Interviewer: A tryptophan on one of the target's strands sits among several residues of the starting binder. The target is the bacterial hemin transport protein HemS, possibly just one domain of it.

Target sequence: MLKVVNVLEDASEKNIPIMVFVGNRGIIQIHTGNVKKTLWHQQWFNVMDPDFNLHLDVTKIAEAWIVKKPTEDGEVTAIEVFNKEGDFIVQFFGKRKPGIPELQEWKDLVAELEK

Starting minibinder: GVRVTPTLERKGDIPVLTVRVPPGKVATPRQVAEAMRRFARRRREYGLTAREARIVRKRAEAHVRDERAFNEFQ

A model of the two together, with the target as the first chain:
């Protein structure tokens, strides 16, 4: 599980923009951009950017999957994080836009996690 | 139709689900989700645990939601 957080820290250090999807049956929140400020507090991994706060309790992570799937704009590579019930906690993607494929820099970063 | 083929690899600590289409082909979000649902439905044939199949089903739902939200709002 710490390996997933390391990918986020690496993306932040290398200024690789990402997308963060958090949702449930009734909502999906999408954040896009560089992650600028990260810090740990106890079991919480935190993003403390001016316009984006993410607070992840790593003790609630049961597993993470890498998912590669086709879209109209090419293959996307996700890191998907699940609790012990098998429900989503959060999804991370590289930045993309309609008509513009997901950043190769993100794919390369995730490929290192597969090793 | 477009052939959509899911596979799950477990060589490292992190499972890797790859959903492939033939070169030059484009699958709709619904086609991708249906392939994932079928993969989960046939879990014993593909050697998936019940938990893995549940996760694949959750991903099928999320894929349609995610792509719709992405294409409409981003």

How does the binder meet that tryptophan?

Designer: All structures and binding effects here are inferred by computation, not observed. The tryptophan is the target's Trp65. The binder's second strand pairs with the target backbone beside it, at Ile66 and Lys68, while its second helix lies over Trp65 and continues across the sheet.

Interviewer: The starting design is our first incumbent, the best so far. What do A62V and F70E, both in the second helix, do?

Designer: They are predicted to be harmless, though no gain, so the incumbent stays. Binder Val62 rests on target Phe88 as alanine does. Glu70 keeps phenylalanine's contacts with target Met19 and Arg96 but loses Lys97 and Pro98, suggesting that the ring is dispensable.

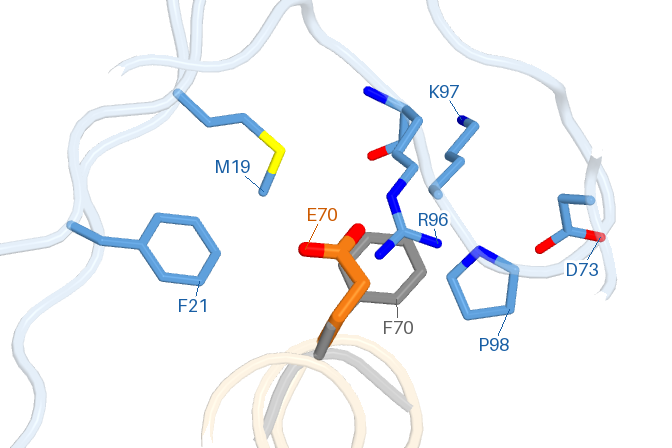
F70E near target Met19, Arg96 and Pro98, with the old side chain gray, the new one orange and target residues blue. These views use one predicted model apiece and draw its polar contacts as dashes; the discussion ignores those that don't recur across predictions.

Interviewer: What about R51H with D66E, in the same helix?

Designer: The modelled interaction is about the same, and neither is kept. Binder Arg51 forms a salt bridge with target Glu63 and hydrogen bonds to the backbone of Asn83 and Lys84, whereas histidine reaches only Glu63. Binder Glu66 trades packing on target Phe21 for a salt bridge with Lys69, but approaches the like-charged Glu80. Gains and losses may cancel.

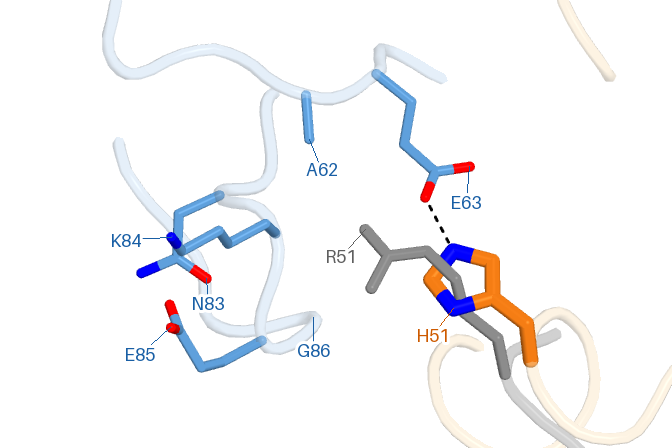
R51H beside target Glu63, Asn83 and Lys84.

Interviewer: And V19Y in the second strand, with K58R in the second helix?

Designer: This candidate is predicted to bind more tightly and becomes the incumbent. Binder Tyr19 preserves the backbone bond to target Lys68 and the packing on Lys69, while exchanging Pro70 for Val67. Binder Arg58 retains lysine's salt bridge with target Asp87. The larger ring may cover the strand better, but the substitutions arrive together and neither can take the credit alone.

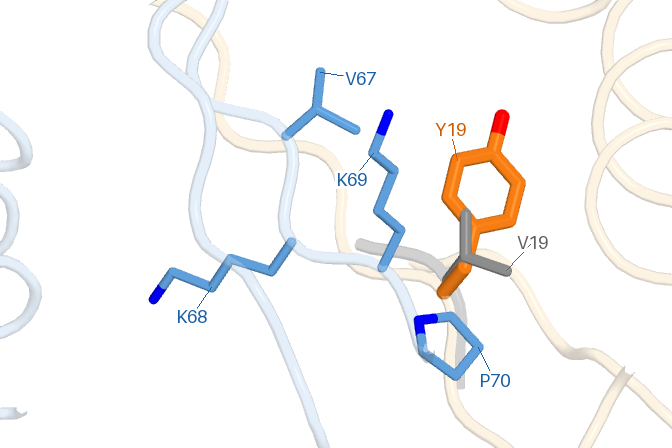
V19Y alongside target Val67, Lys68, Lys69 and Pro70.

Interviewer: How does L48K, in a loop, fare with R65F in the second helix?

Designer: The pair is predicted to impair binding severely and is dropped. Binder Leu48 only grazes target Trp65, and lysine finds no lasting partner. Binder Phe65 still touches target Ile28 but lacks arginine's hydrogen bond to the Asn24 backbone. Binder Arg51 also loses its backbone bonds. A shift in how the helix sits could be responsible, though these contacts don't identify the cause.

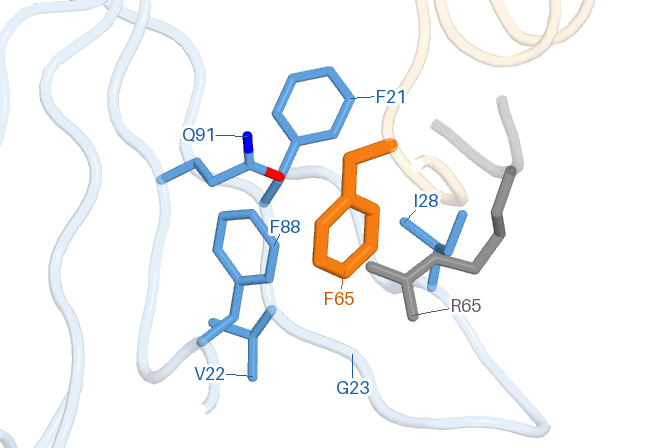
R65F near target Phe21, Gly23 and Ile28, with the old binder laid onto the new pose.

Interviewer: What happens with V21A, just past the second strand, and R59K in the second helix?

Designer: Predicted binding hardly moves, so the incumbent stands. Binder Ala21 still meets target Pro70. Lys59 preserves arginine's salt bridge with target Glu80 and its packing on Trp65, exchanging Val67 for Phe82 and Phe88. Both side chains offer a positive tip on a hydrocarbon stem, which may explain the tie.

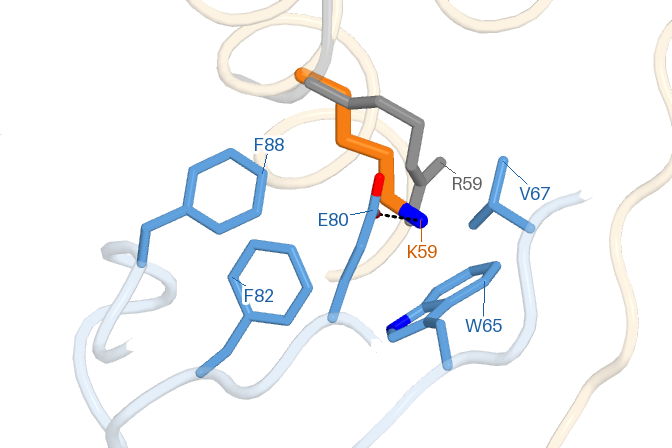
R59K among target Trp65, Glu80, Phe82 and Phe88.

Interviewer: Suppose that position takes R59S instead, with H63F one turn along?

Designer: The modelled interaction gets stronger, and this is the new incumbent. Binder Ser59 gives up arginine's packing and salt bridge, making just a hydrogen bond to target Glu80. Binder Phe63 loses histidine's hydrogen bond to target Lys69 but packs against both Lys69 and Thr71. Binder Leu8 and Val56 also regain contact with target Trp65. Perhaps a small residue beside a nonpolar ring lets the helix settle better, but their effects aren't separated.

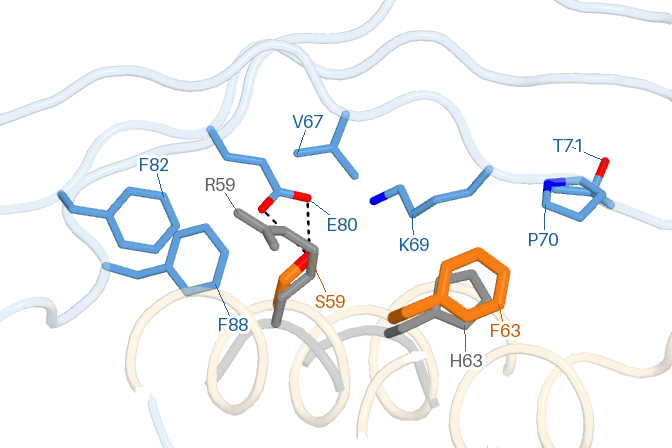
R59S and H63F with target Glu80, Lys69 and Thr71.

Interviewer: What of P15W, just before the second strand, with N71V near the binder's end?

Designer: They are predicted to be harmless, without displacing the incumbent. Like proline, binder Trp15 packs on target Trp65 and bonds to Ile66 through its backbone, so the extra bulk seems to add little. Binder Asn71 only brushes target Pro98, and valine makes no consistent contact.

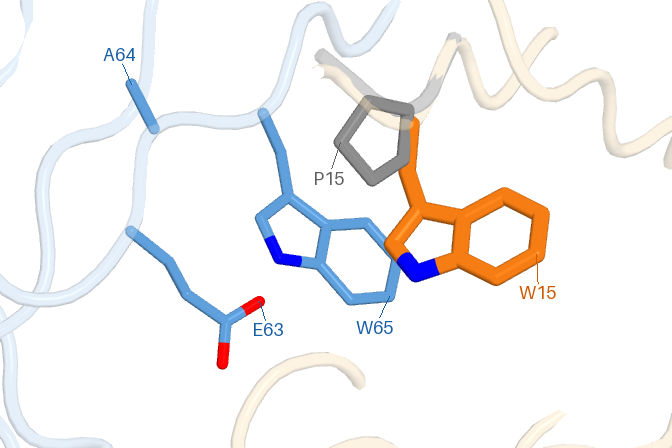
P15W beside target Ala64 and Trp65.

Interviewer: And V26H, in a loop, together with R51L?

Designer: Binding is predicted to stay much the same, and neither is carried forward. Binder His26 loses valine's contact with target Glu72. Leu51 forfeits arginine's salt bridge and hydrogen bonds and leans on target Glu85 instead. That polar network looks elaborate, yet it appears to be optional.

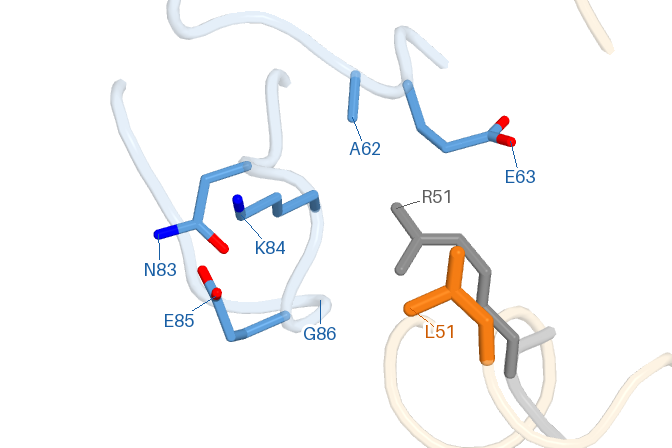
R51L near target Glu63, Lys84 and Glu85.

Interviewer: How about two larger aromatics in the second helix, I55Y and E67W?

Designer: This candidate is predicted to bind more weakly and is set aside. Binder Ile55 fits against target Glu63, Trp65, Phe82 and Gly86. Tyrosine leaves Glu63, reaches Phe88 and hydrogen bonds to Glu80. Binder Trp67 replaces a salt bridge to target Arg96 with packing on Arg96 and Thr71. Meanwhile binder Arg51 loses its backbone bonds and Val56 leaves target Trp65, so the bulk may be displacing the helix.

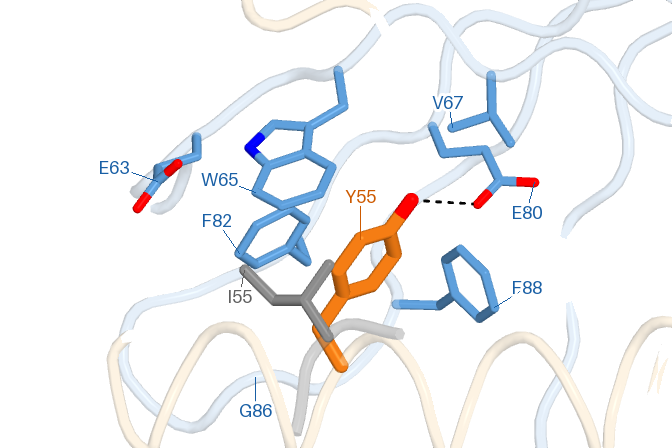
I55Y among target Trp65, Glu80, Phe82 and Phe88.

Interviewer: What does Y19R do alongside E67Q?

Designer: The pair is predicted to be harmful, so the incumbent remains. Binder Arg19 keeps the backbone bond to target Lys68 and the packing on Val67, and also touches Lys69 and Pro70, but it brings a positive charge close to Lys69. Binder Gln67 reduces the salt bridge with target Arg96 to a hydrogen bond. Repulsion is a plausible cause, though not an isolated one.

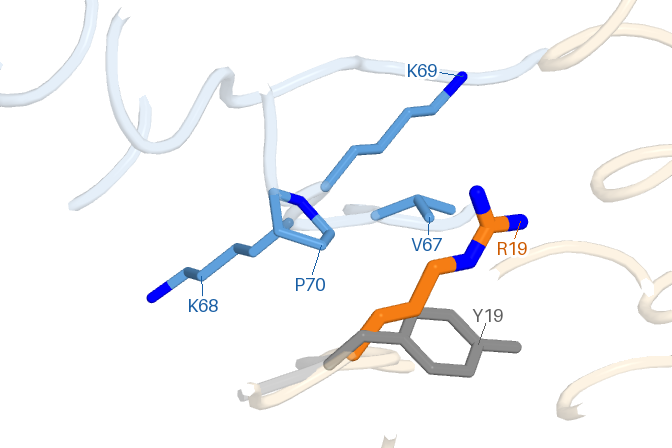
Y19R beside target Val67, Lys69 and Pro70.

Interviewer: And E67T with F70L?

Designer: The modelled interaction is essentially unchanged, and both are left behind. Binder Thr67 has no steady partner, while Leu70 moves from the target's Met19 and Arg96 patch to Phe21. Since the Arg96 salt bridge vanishes here without evident cost, its loss alone probably doesn't explain the previous two candidates.

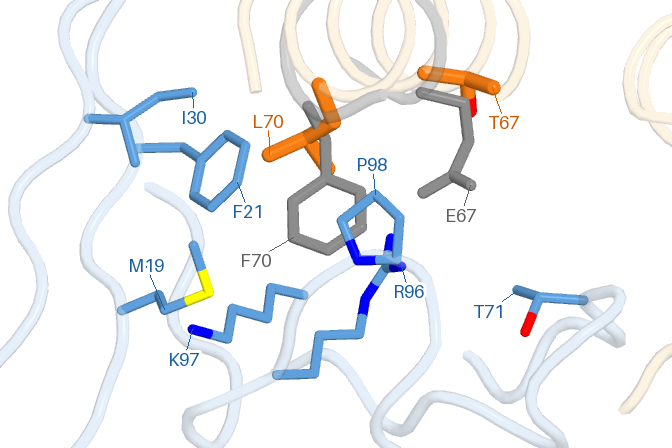
F70L and E67T near target Met19, Phe21 and Arg96.

Interviewer: What comes of V16W and L17E, both in the second strand?

Designer: The modelled interaction gets far weaker, and the candidate is discarded. In the incumbent, binder Val16 packs on target Ile66 and Glu114, while Leu17 packs on Trp65 and makes backbone bonds to Ile66 and Lys68. Neither replacement holds any stable contact. A bulky ring and a charge on this largely nonpolar surface probably disrupt the strand pairing, although either might suffice.

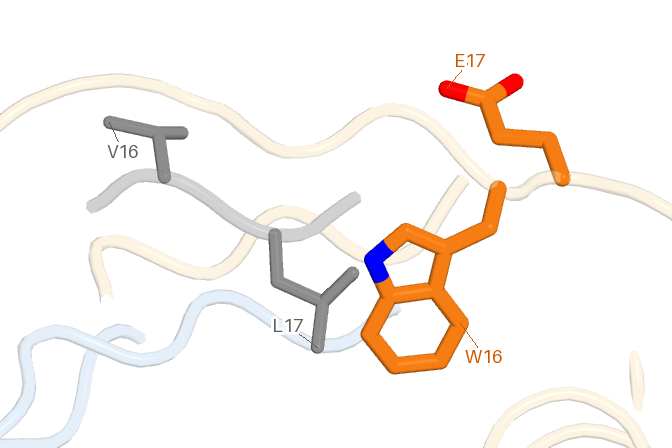
L17E and V16W, with the old binder laid onto the new pose and no target residue near enough to draw.

Interviewer: Back in the second helix, what about R54W and F70I?

Designer: They are predicted to be neutral, leaving the incumbent in place. Binder Trp54 keeps arginine's bond to the target Glu85 backbone, adds Gly86, and meets Asp87 with a hydrogen bond instead of a salt bridge. Binder Ile70 covers much the same patch as phenylalanine, exchanging target Lys97 for Phe21. Each seems an adequate stand-in.

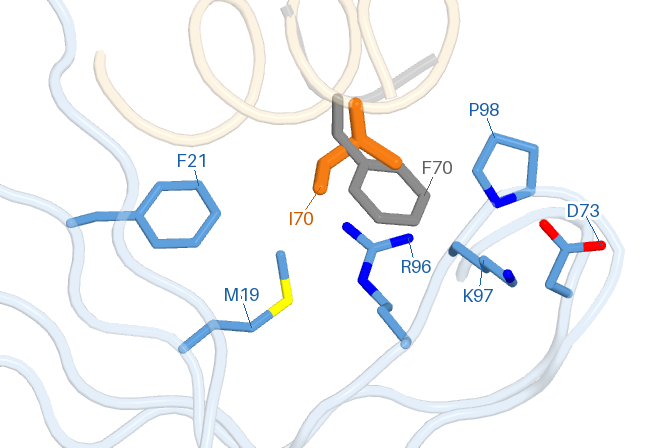
F70I among target Met19, Phe21, Arg96 and Pro98.

Interviewer: How do L8Q, in the first strand, and F63Y turn out?

Designer: Predicted binding is about level, so neither is adopted. Binder Gln8 loses leucine's contact with target Trp65. Tyr63 stays on target Lys69 and swaps packing on Thr71 for a hydrogen bond to the Pro70 backbone. Either ring appears to suit the lysine's hydrocarbon stem.

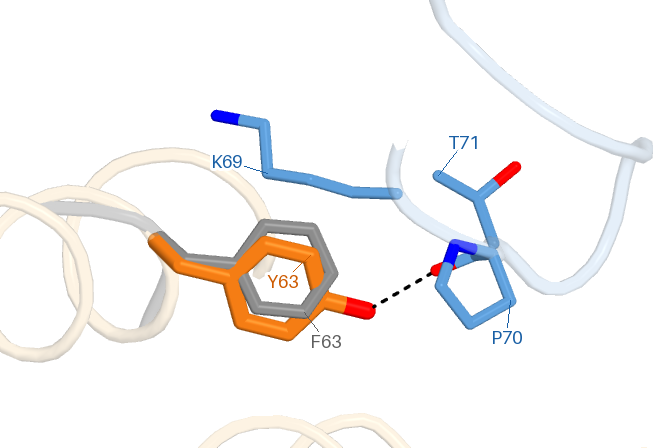
F63Y beside target Lys69, Pro70 and Thr71.

Interviewer: And R51Y combined with A62V?

Designer: This pair is predicted to be harmless, and the incumbent holds. Binder Tyr51 lacks arginine's salt bridge but packs on target Glu63, Lys84 and Gly86, and still bonds to the Asn83 backbone. Binder Val62 again rests on target Phe88, with no apparent benefit over alanine.

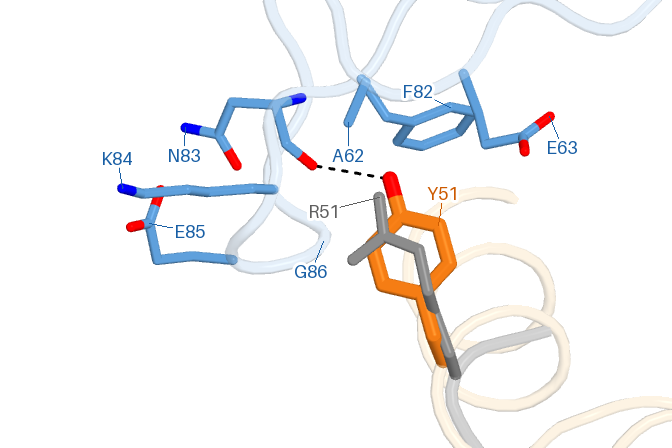
R51Y near target Glu63, Asn83, Lys84 and Gly86.

Interviewer: What is the effect of P15A with R65M?

Designer: Little change in binding is predicted, and they aren't retained. Binder Ala15 makes the same contacts as proline. Met65 gives up the bond to target Asn24 and the packing on Gly23, lying against Arg25, Ile27 and Ile28. That makes the missing hydrogen bond an unlikely sole explanation for the L48K and R65F result. Flexible methionine may fit where a rigid ring doesn't.

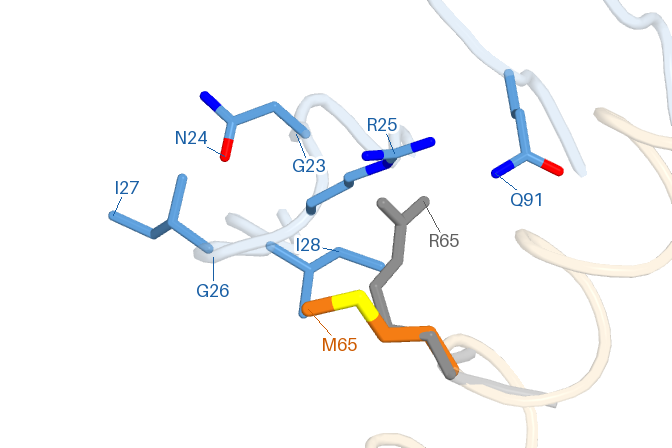
R65M near target Arg25, Ile27 and Ile28.

Interviewer: And P15M with E61D, in the second helix?

Designer: The modelled interaction is again comparable, so the incumbent stays. Binder Met15 preserves the packing on target Trp65 and the backbone bond to Ile66. The shorter Asp61 loses glutamate's salt bridge with target Arg25, apparently at little cost.

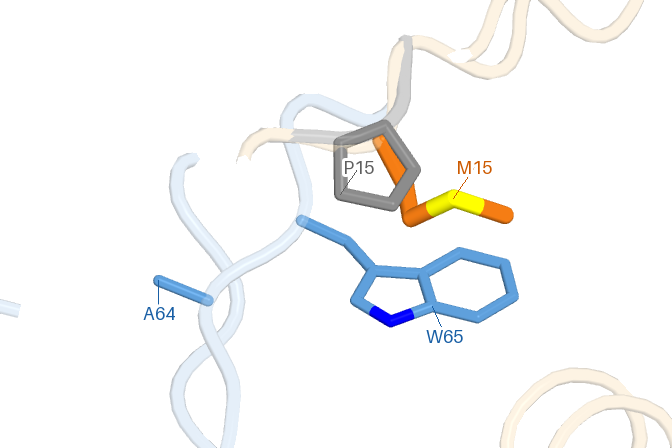
P15M beside target Ala64 and Trp65.

Interviewer: Which design comes out best overall?

Designer: The one carrying V19Y, K58R, R59S and H63F. It is predicted to bind more tightly than the start, with a confidently modelled interface.

Final sequence: GVRVTPTLERKGDIPVLTYRVPPGKVATPRQVAEAMRRFARRRREYGLTAREARIVRRSAEAFVRDERAFNEFQ

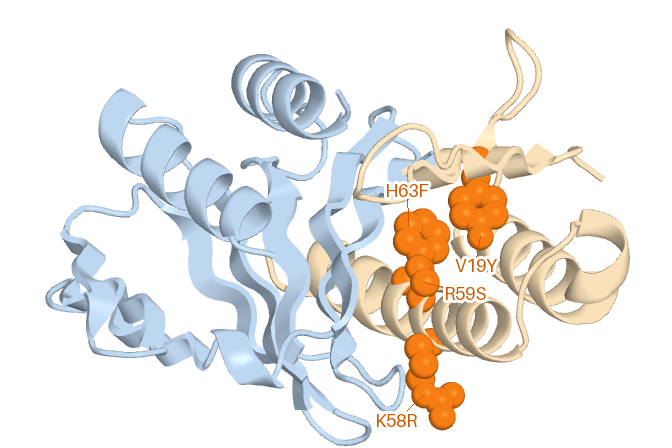
The final complex, with the target pale blue, the binder pale orange and side chains that differ from the start as orange spheres.

Interviewer: So what does this target want from a binder?

Designer: The predictions favor a strand paired with target Ile66 and Lys68, with aliphatic binder Val16 and Leu17 and an aromatic Tyr19 over target Val67. In the helix, they favor compact, nonpolar Ile55 against target Trp65 and Phe82, Arg58 near target Asp87, and small Ser59 toward target Glu80, combined with phenylalanine or tyrosine at 63 on target Lys69. These preferences all come from paired substitutions.

Binder positions 15, 51 and 70 accept varied side chains, and several outlying salt bridges seem expendable. The predictions argue against bulk and charge together at binder positions 16 and 17, large aromatics together at 55 and 67, and Lys48 combined with Phe65. They also caution against a positive charge at 19, next to the target's Lys69.